The target is a hydrogenase maturation protease from Halorhabdus, possibly a single domain of it. Its binding site spans two loops, a strand and the helices beside them.

Target sequence: MTLFDEDESDVAVVGVGNAIMGDDGVGGRVIRALQDRADELTDGVRLSDAGTTGMLALEAMSDCERAIVVDAISADGEPGSIYRYEFTDGSFDGQAPPISMHDVSFCEGLSAGRNAYELPAEILVIGVEPARIELSVELSETVAERVPEIVDLILRELDREPVDESVVRA

The starting design is a 68-residue minibinder: PRLESLSYSEEALEEAVRLMKEAKITDKEAYFIQSVVEEGLYYNDSDPDKLDEANIELVKELISIIKN

Predicted complex (target, then binder):
């Protein structure tokens, strides 16, 4: 996978979910919101909207030091609730995320991907409790109101251990 | 930073939903259509503008198959 002379990515921010199924599209919407604020991102950040394709999500985070994944996760909470799960060394710290629309393929990909991809040592999953899953490109008002808050949370996470710019390592 | 995605523009997504609603595609059928379209995109290795046209054509074809 030899690519460019340009910046190499240290952190991947990956949105997953189905963009035509209402709140299941929140991951991609957060990625678009981050793209609109790209000048607030440090160098070495890659943004990716992987849709429902688990393999693309794994490729998007490959060779990065960290990944942040945004997904709609139903955990029987209040709609719009924001969840945080850490996946390190092949397991989630504390509790595994509850079932999401994509976690079967994603979880299988994490297990298989450890053999096929250079996965990040740290993967943070930000889940958002959906209010409505239906054929629509629109988020519910409840979830849409949380998007700016999720973006700010991600920007704060990205400020941890930044690399000044894409650097050539010795 | 660069955005890497499946090359769905917002306009293409809106058109896909419009076509599915017009054809009375159910939520389960919509998940199926989308998963097929996204899998096709992954293997086509296409660039954005042509992918939107191909996506919409595939959506129409799948709708036709579902509705006979």
């Amino acid at each position: 996978m030899t690519l460019f002379d340009e910046d190499e990515s240290d952190v991947a921010v990956v949105g997953v979910g189905n963009a035509i199924m209402g709140d299941d599209g929140v991951g991609g919407r957060v990625i678009r919101a981050l793209q609109d604020r790209a000048d607030e991102l440090t160098d070495g950040v890659r943004l990716s909207d992987a849709g429902t394709t688990g393999m693309l999500a794994l490729e998007a985070m490959s060779d990065c030091e960290r990944a942040i994944v945004v997904d709609a996760i139903s955990a029987d909470g209040e709609p719009g609730s924001i969840y945080r799960y850490e996946f390190t060394d092949g397991s989630f710290d504390g509790q595994a995320p509850p079932i999401s629309m994509h976690d079967v393929s994603f979880c299988e990909g994490l297990s298989a991907g450890r053999n096929a991809y250079e996965l990040p040592a740290e993967i943070l999953v930000i889940g958002v409790e959906p209010a409505r899953i239906e054929l629509s490109v629109e988020l519910s008002e409840t979830v849409a109101e949380r998007v700016p808050e999720i973006v700010d949370l991600i920007l704060r996470e990205l400020d941890r251990e930044p690399v000044d710019e894409s650097v050539v390592r010795a | 930073p660069r955005l890497e995605s499946l090359s769905y523009s917002e306009e293409a997504l809106e058109e896909a939903v419009r076509l599915m609603k017009e054809a009375k595609i159910t939520d389960k059928e919509a998940y199926f259509i989308q998963s097929v379209v996204e899998e096709g995109l992954y293997y086509n290795d296409s660039d954005p503008d042509k992918l939107d046209e191909a996506n919409i054509e595939l959506v129409k074809e799948l709708i036709s198959i579902i509705k006979n």

Every structure here is a model, and every outcome is predicted from those models rather than measured. The binder's N-terminal tail runs along target residues L47 to D49. Its first helix faces target A19, I20 and L135 to V137, while its second runs from target M21 past T52 to E59. Each variant is compared with the reference, the best design so far.

What does E39D do, shortening a second-helix glutamate that has no steady target contact? The predicted effect is neutral. D39 only grazes target T53, and binder P1 loses its contacts with target A38 and L41.

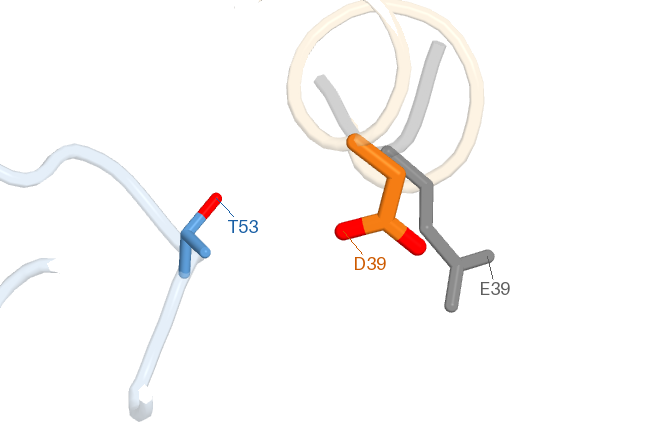
E39D is shown near target T53, with the old side chain gray, the new one orange and target residues blue. These views use one predicted model apiece and draw its polar contacts as dashes; some don't hold up in repeat predictions, and the text doesn't count them.

Binder Y42 rests against target L56 and E59 and hydrogen-bonds to E59, so how does Y42L fare? The modelled interaction is about as strong as before. Leucine keeps the L56 contact but cannot make the hydrogen bond, which suggests that bond is dispensable.

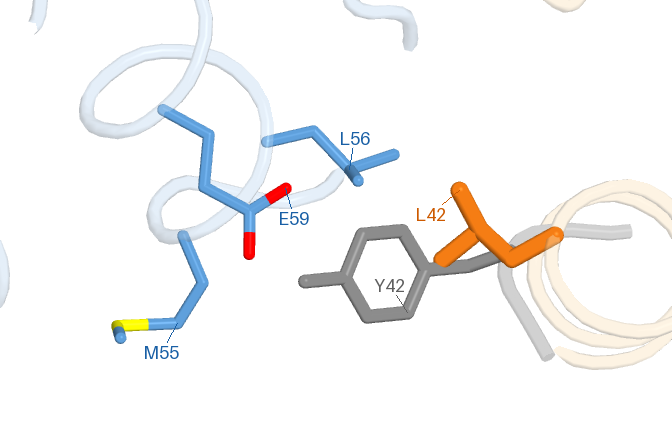
Y42L is shown with target M55, L56 and E59.

What about E4M, where the binder's glutamate touches target R46 and its backbone bonds to L47, S48 and D49? The change is computed to be neutral. Methionine lies against target F4 and S48 and keeps the L47 and D49 bonds, so a charge near R46 seems unnecessary.

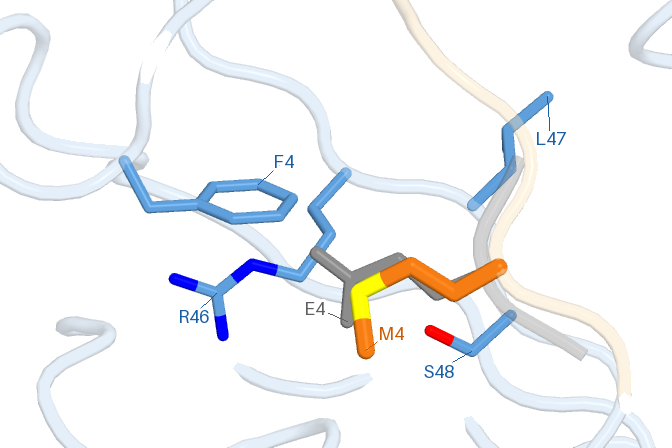
E4M is shown with target F4, R46, L47 and S48.

Binder E14, in the first helix, contacts target V137; what follows from E14F? Predicted stability hardly moves. The ring touches both V137 and E138, and binder L13 also reaches V137, but contacts lost at binder E4 and Y42 may offset this.

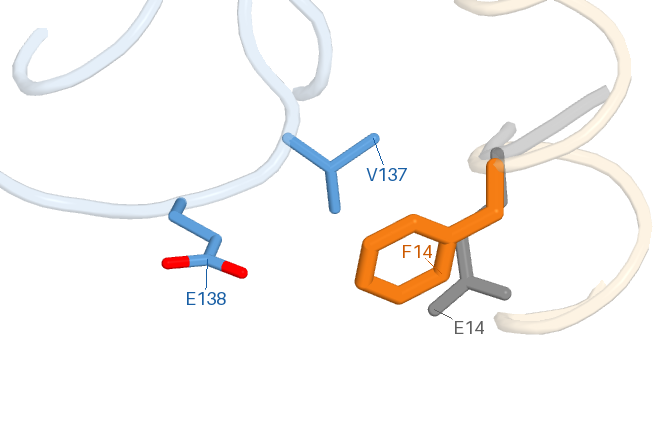
E14F is shown with target V137 and E138.

How does S35G affect the complex, given that the binder's serine brushes target T52? There is no appreciable predicted effect. Glycine brushes T52 too, so the hydroxyl probably contributes little, and the loss of some tail contacts carries no evident cost.

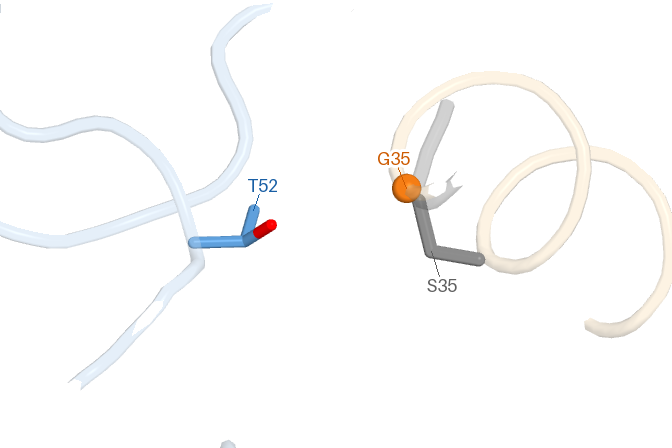
S35G is shown with target T52.

What happens with D27P, which replaces a binder aspartate lying against target M21? The modelled interaction holds steady. Proline keeps the M21 contact, and its ring is probably tolerated because the position is near the start of the second helix.

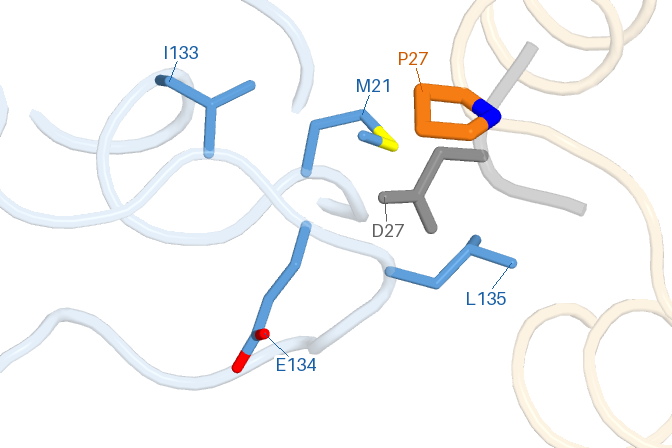
D27P is shown with target M21, I133, E134 and L135.

Binder E4 touches target R46 and bonds through its backbone to L47, S48 and D49, so where does E4A leave things? The computed outcome is essentially unchanged. Of these contacts alanine keeps only the S48 bond, and binder P1 and R2 lose their hold too. The tip of the tail appears to matter little.

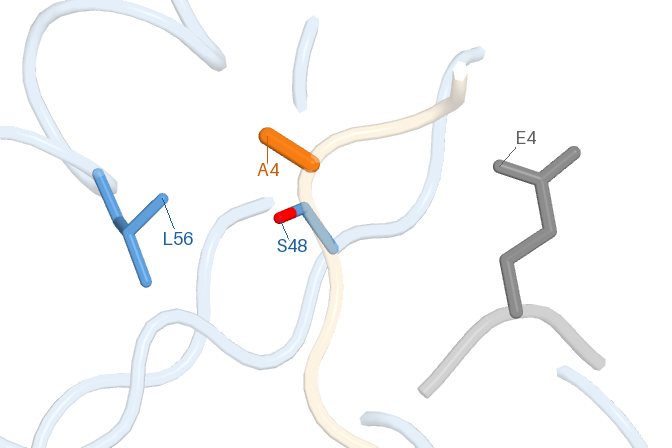
E4A is shown with target S48 and L56, the old binder laid onto the new pose.

Binder A30 lightly touches target I20, M21 and L135; what comes of A30D? The change is predicted to destabilize the complex. D30 makes no steady contact, and the tail's contacts rearrange. A larger, charged group probably fits poorly among these hydrophobic side chains, where it would have to shed water without a partner.

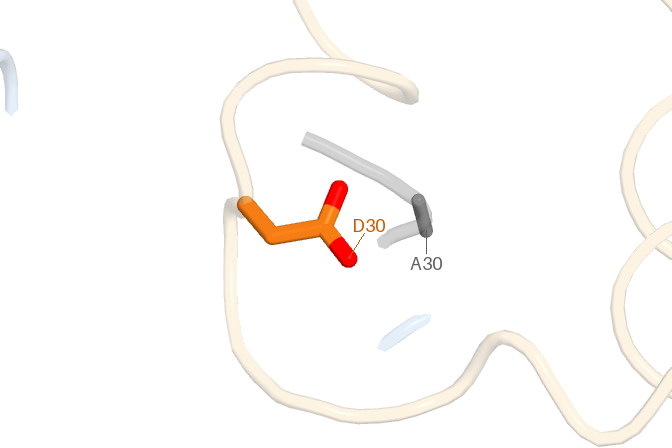
A30D is shown with the old binder laid onto the new pose and no target residue close enough to draw.

And E4I, which puts a branched side chain where the binder's glutamate meets target R46 and the adjoining strand? Again the predicted effect is neutral. Isoleucine touches target L3 and F4 and preserves the backbone bonds to L47 and D49. Side-chain identity seems unimportant here.

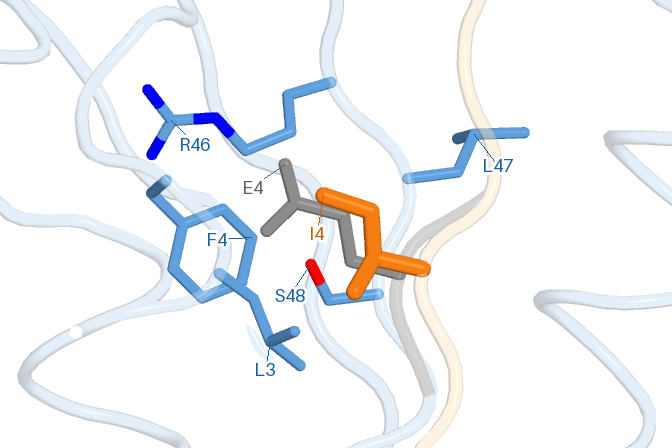
E4I is shown with target L3, F4, R46, L47 and S48.

What does G40Y do at a second-helix position with no steady target contact? The modelled interaction gets stronger, and this variant becomes the reference. Tyrosine makes no steady contact either, so the interface does not explain the gain. Replacing a flexible glycine may steady the helix.

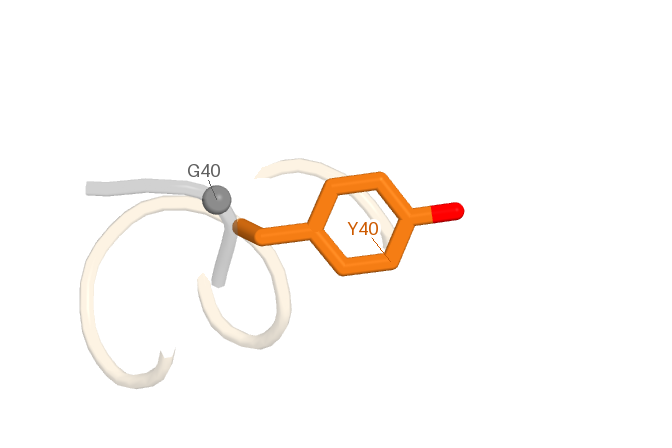
G40Y is shown with no target residue close enough to draw.

Binder I25, in the loop between the helices, just grazes target L135, so what should we expect of I25E? The predicted effect is strongly negative. The variant cannot be placed on the target with confidence, leaving no new contacts to interpret. Isoleucine may help hold the binder's helices together, a job ill suited to a charged side chain.

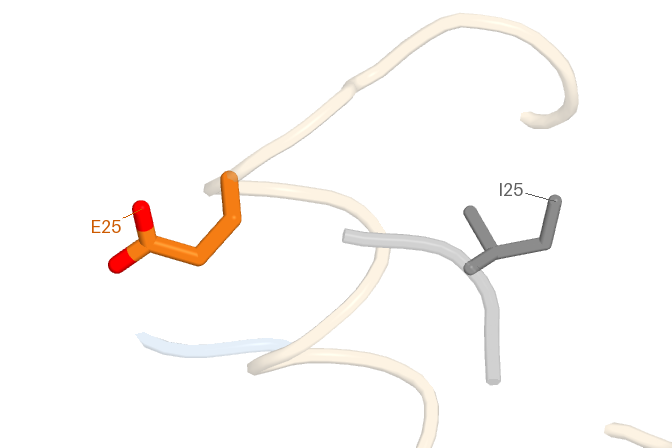
I25E is shown laid onto the earlier design's pose, with no target residue close enough to draw.

How does S7N fare, changing a tail serine that has no steady target contact? It is computed to be favorable and is carried forward. N7 lightly touches target R32, Q35 and D49. Elsewhere, binder S5 bonds to the backbone of target D49, binder D27 bonds to that of target L135, and binder A30 settles against L135. The gain may come from better seating overall.

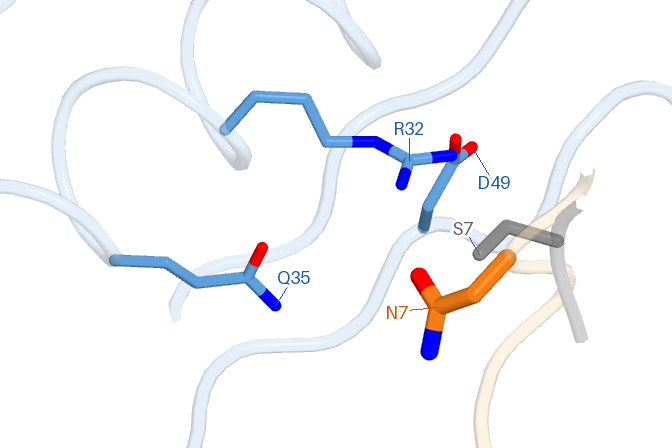
S7N is shown with target R32, Q35 and D49.

Binder E38 hydrogen-bonds to both the backbone and side chain of target T52; what happens when E38D shortens it? The change is predicted to stabilize the complex and joins the reference. Aspartate keeps both bonds, and the backbone of binder Y31 gains one to target N18. The shorter side chain may let the helix sit closer while giving up less flexibility on binding.

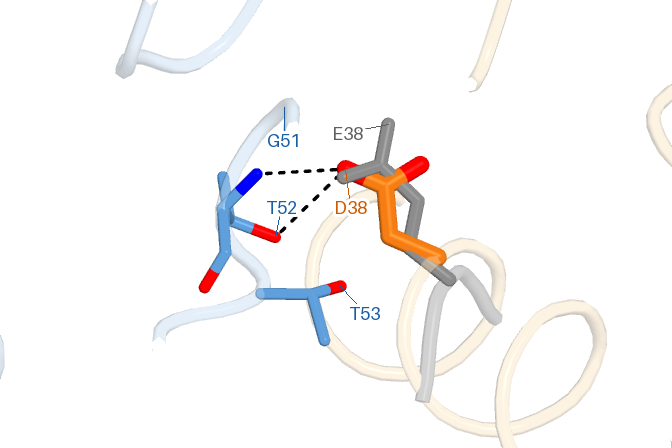
E38D is shown with target G51, T52 and T53.

In the reference, binder Y43 leans on target M55, so what does removing its hydroxyl with Y43F do? The modelled interaction is much the same. Phenylalanine keeps the contact, suggesting that the ring is enough.

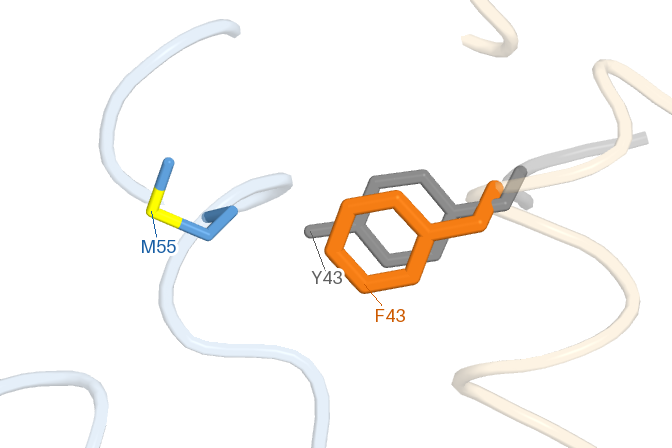
Y43F is shown with target M55.

What of V37A, which trims a binder valine that has no steady target contact? The change is computed to make little difference. Alanine has no steady contact either, and the helix apparently tolerates the smaller residue.

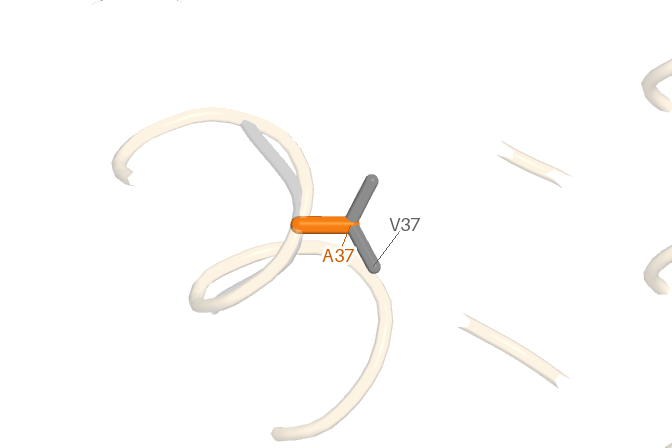
V37A is shown with no target residue close enough to draw.

Binder V17 nestles against target I20, L135, S136 and V137; how does the complex respond to V17L? The modelled interaction gets much weaker. Leucine keeps the other contacts but loses I20. Binder A30 also leaves target L135, and binder Y31 loses its bonds to target N18 and H102. The longer side chain probably pries both helices out of place.

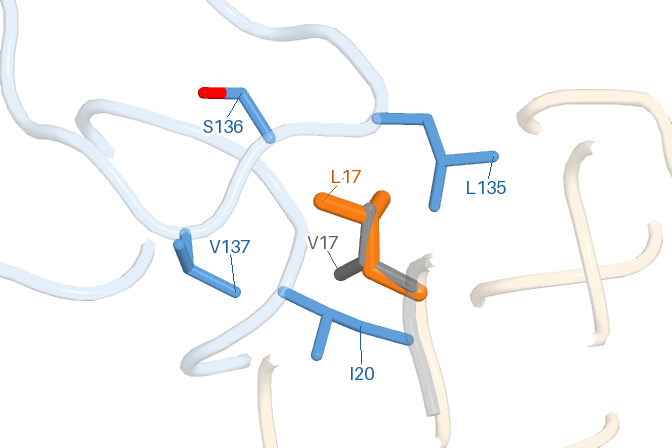
V17L is shown with target I20, L135, S136 and V137.

Nearby, binder M20 touches target I20 and L135, so what does M20L bring? The predicted effect is negligible. Leucine keeps only L135, binder D27 trades its hydrogen bond to L135 for simple contact, and binder S35 meets target T52. This position seems more forgiving than position 17.

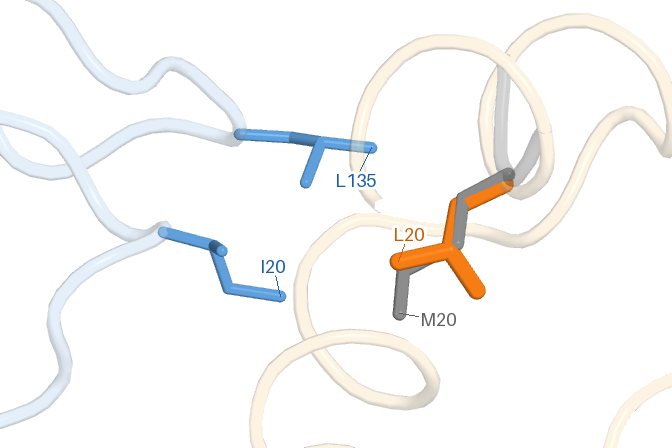
M20L is shown with target I20 and L135.

Binder A30 now sits against target L135; what is the result of A30L? It is computed to be strongly unfavorable. Leucine touches target I20, M21 and L135, but binder D27 loses its hold on target E134 and L135, and binder L6 leaves target L56. New contacts at binder Y31 and Y42 do not compensate. Since aspartate also fares poorly here, the likely constraint is space.

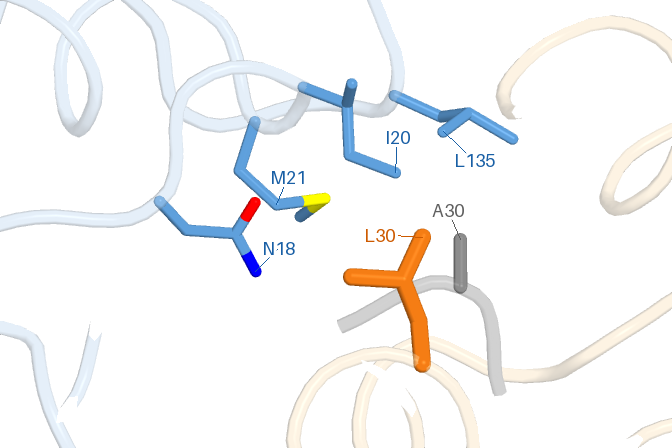
A30L is shown with target N18, I20, M21 and L135.

The best design overall carries S7N, E38D and G40Y. It has a confidently modelled interface and is predicted to bind far better than the starting design.

Final sequence: PRLESLNYSEEALEEAVRLMKEAKITDKEAYFIQSVVDEYLYYNDSDPDKLDEANIELVKELISIIKN

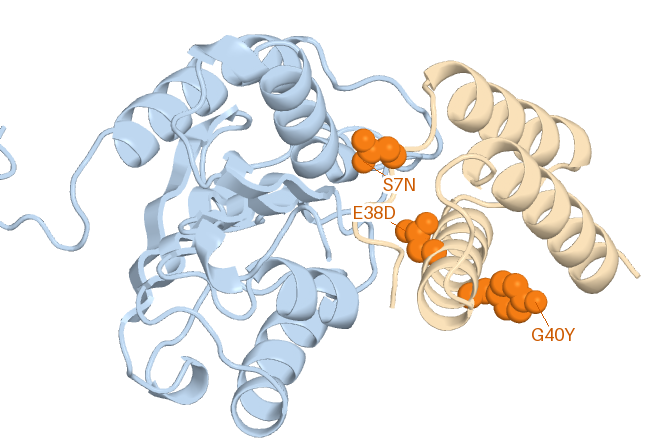
The whole final complex is shown with the target pale blue, the binder pale orange and the side chains that differ from the start as orange spheres.

The predictions favor a close hydrophobic fit around target I20, M21 and L135 to V137, with compact valine at binder position 17, small alanine at 30, and methionine or leucine at 20. Along the second helix, binder Y31 and Q34 meet target N18, though neither was varied. A short acidic side chain at 38 suits target T52, and a tyrosine or leucine at 42 and an aromatic ring at 43 cover target L56 and M55. Asparagine at binder 7 and tyrosine at 40 are also favored, perhaps indirectly, while position 4 accepts varied side chains. What the models advise against is extra bulk at 17 or 30, and a negative charge at 25 or 30.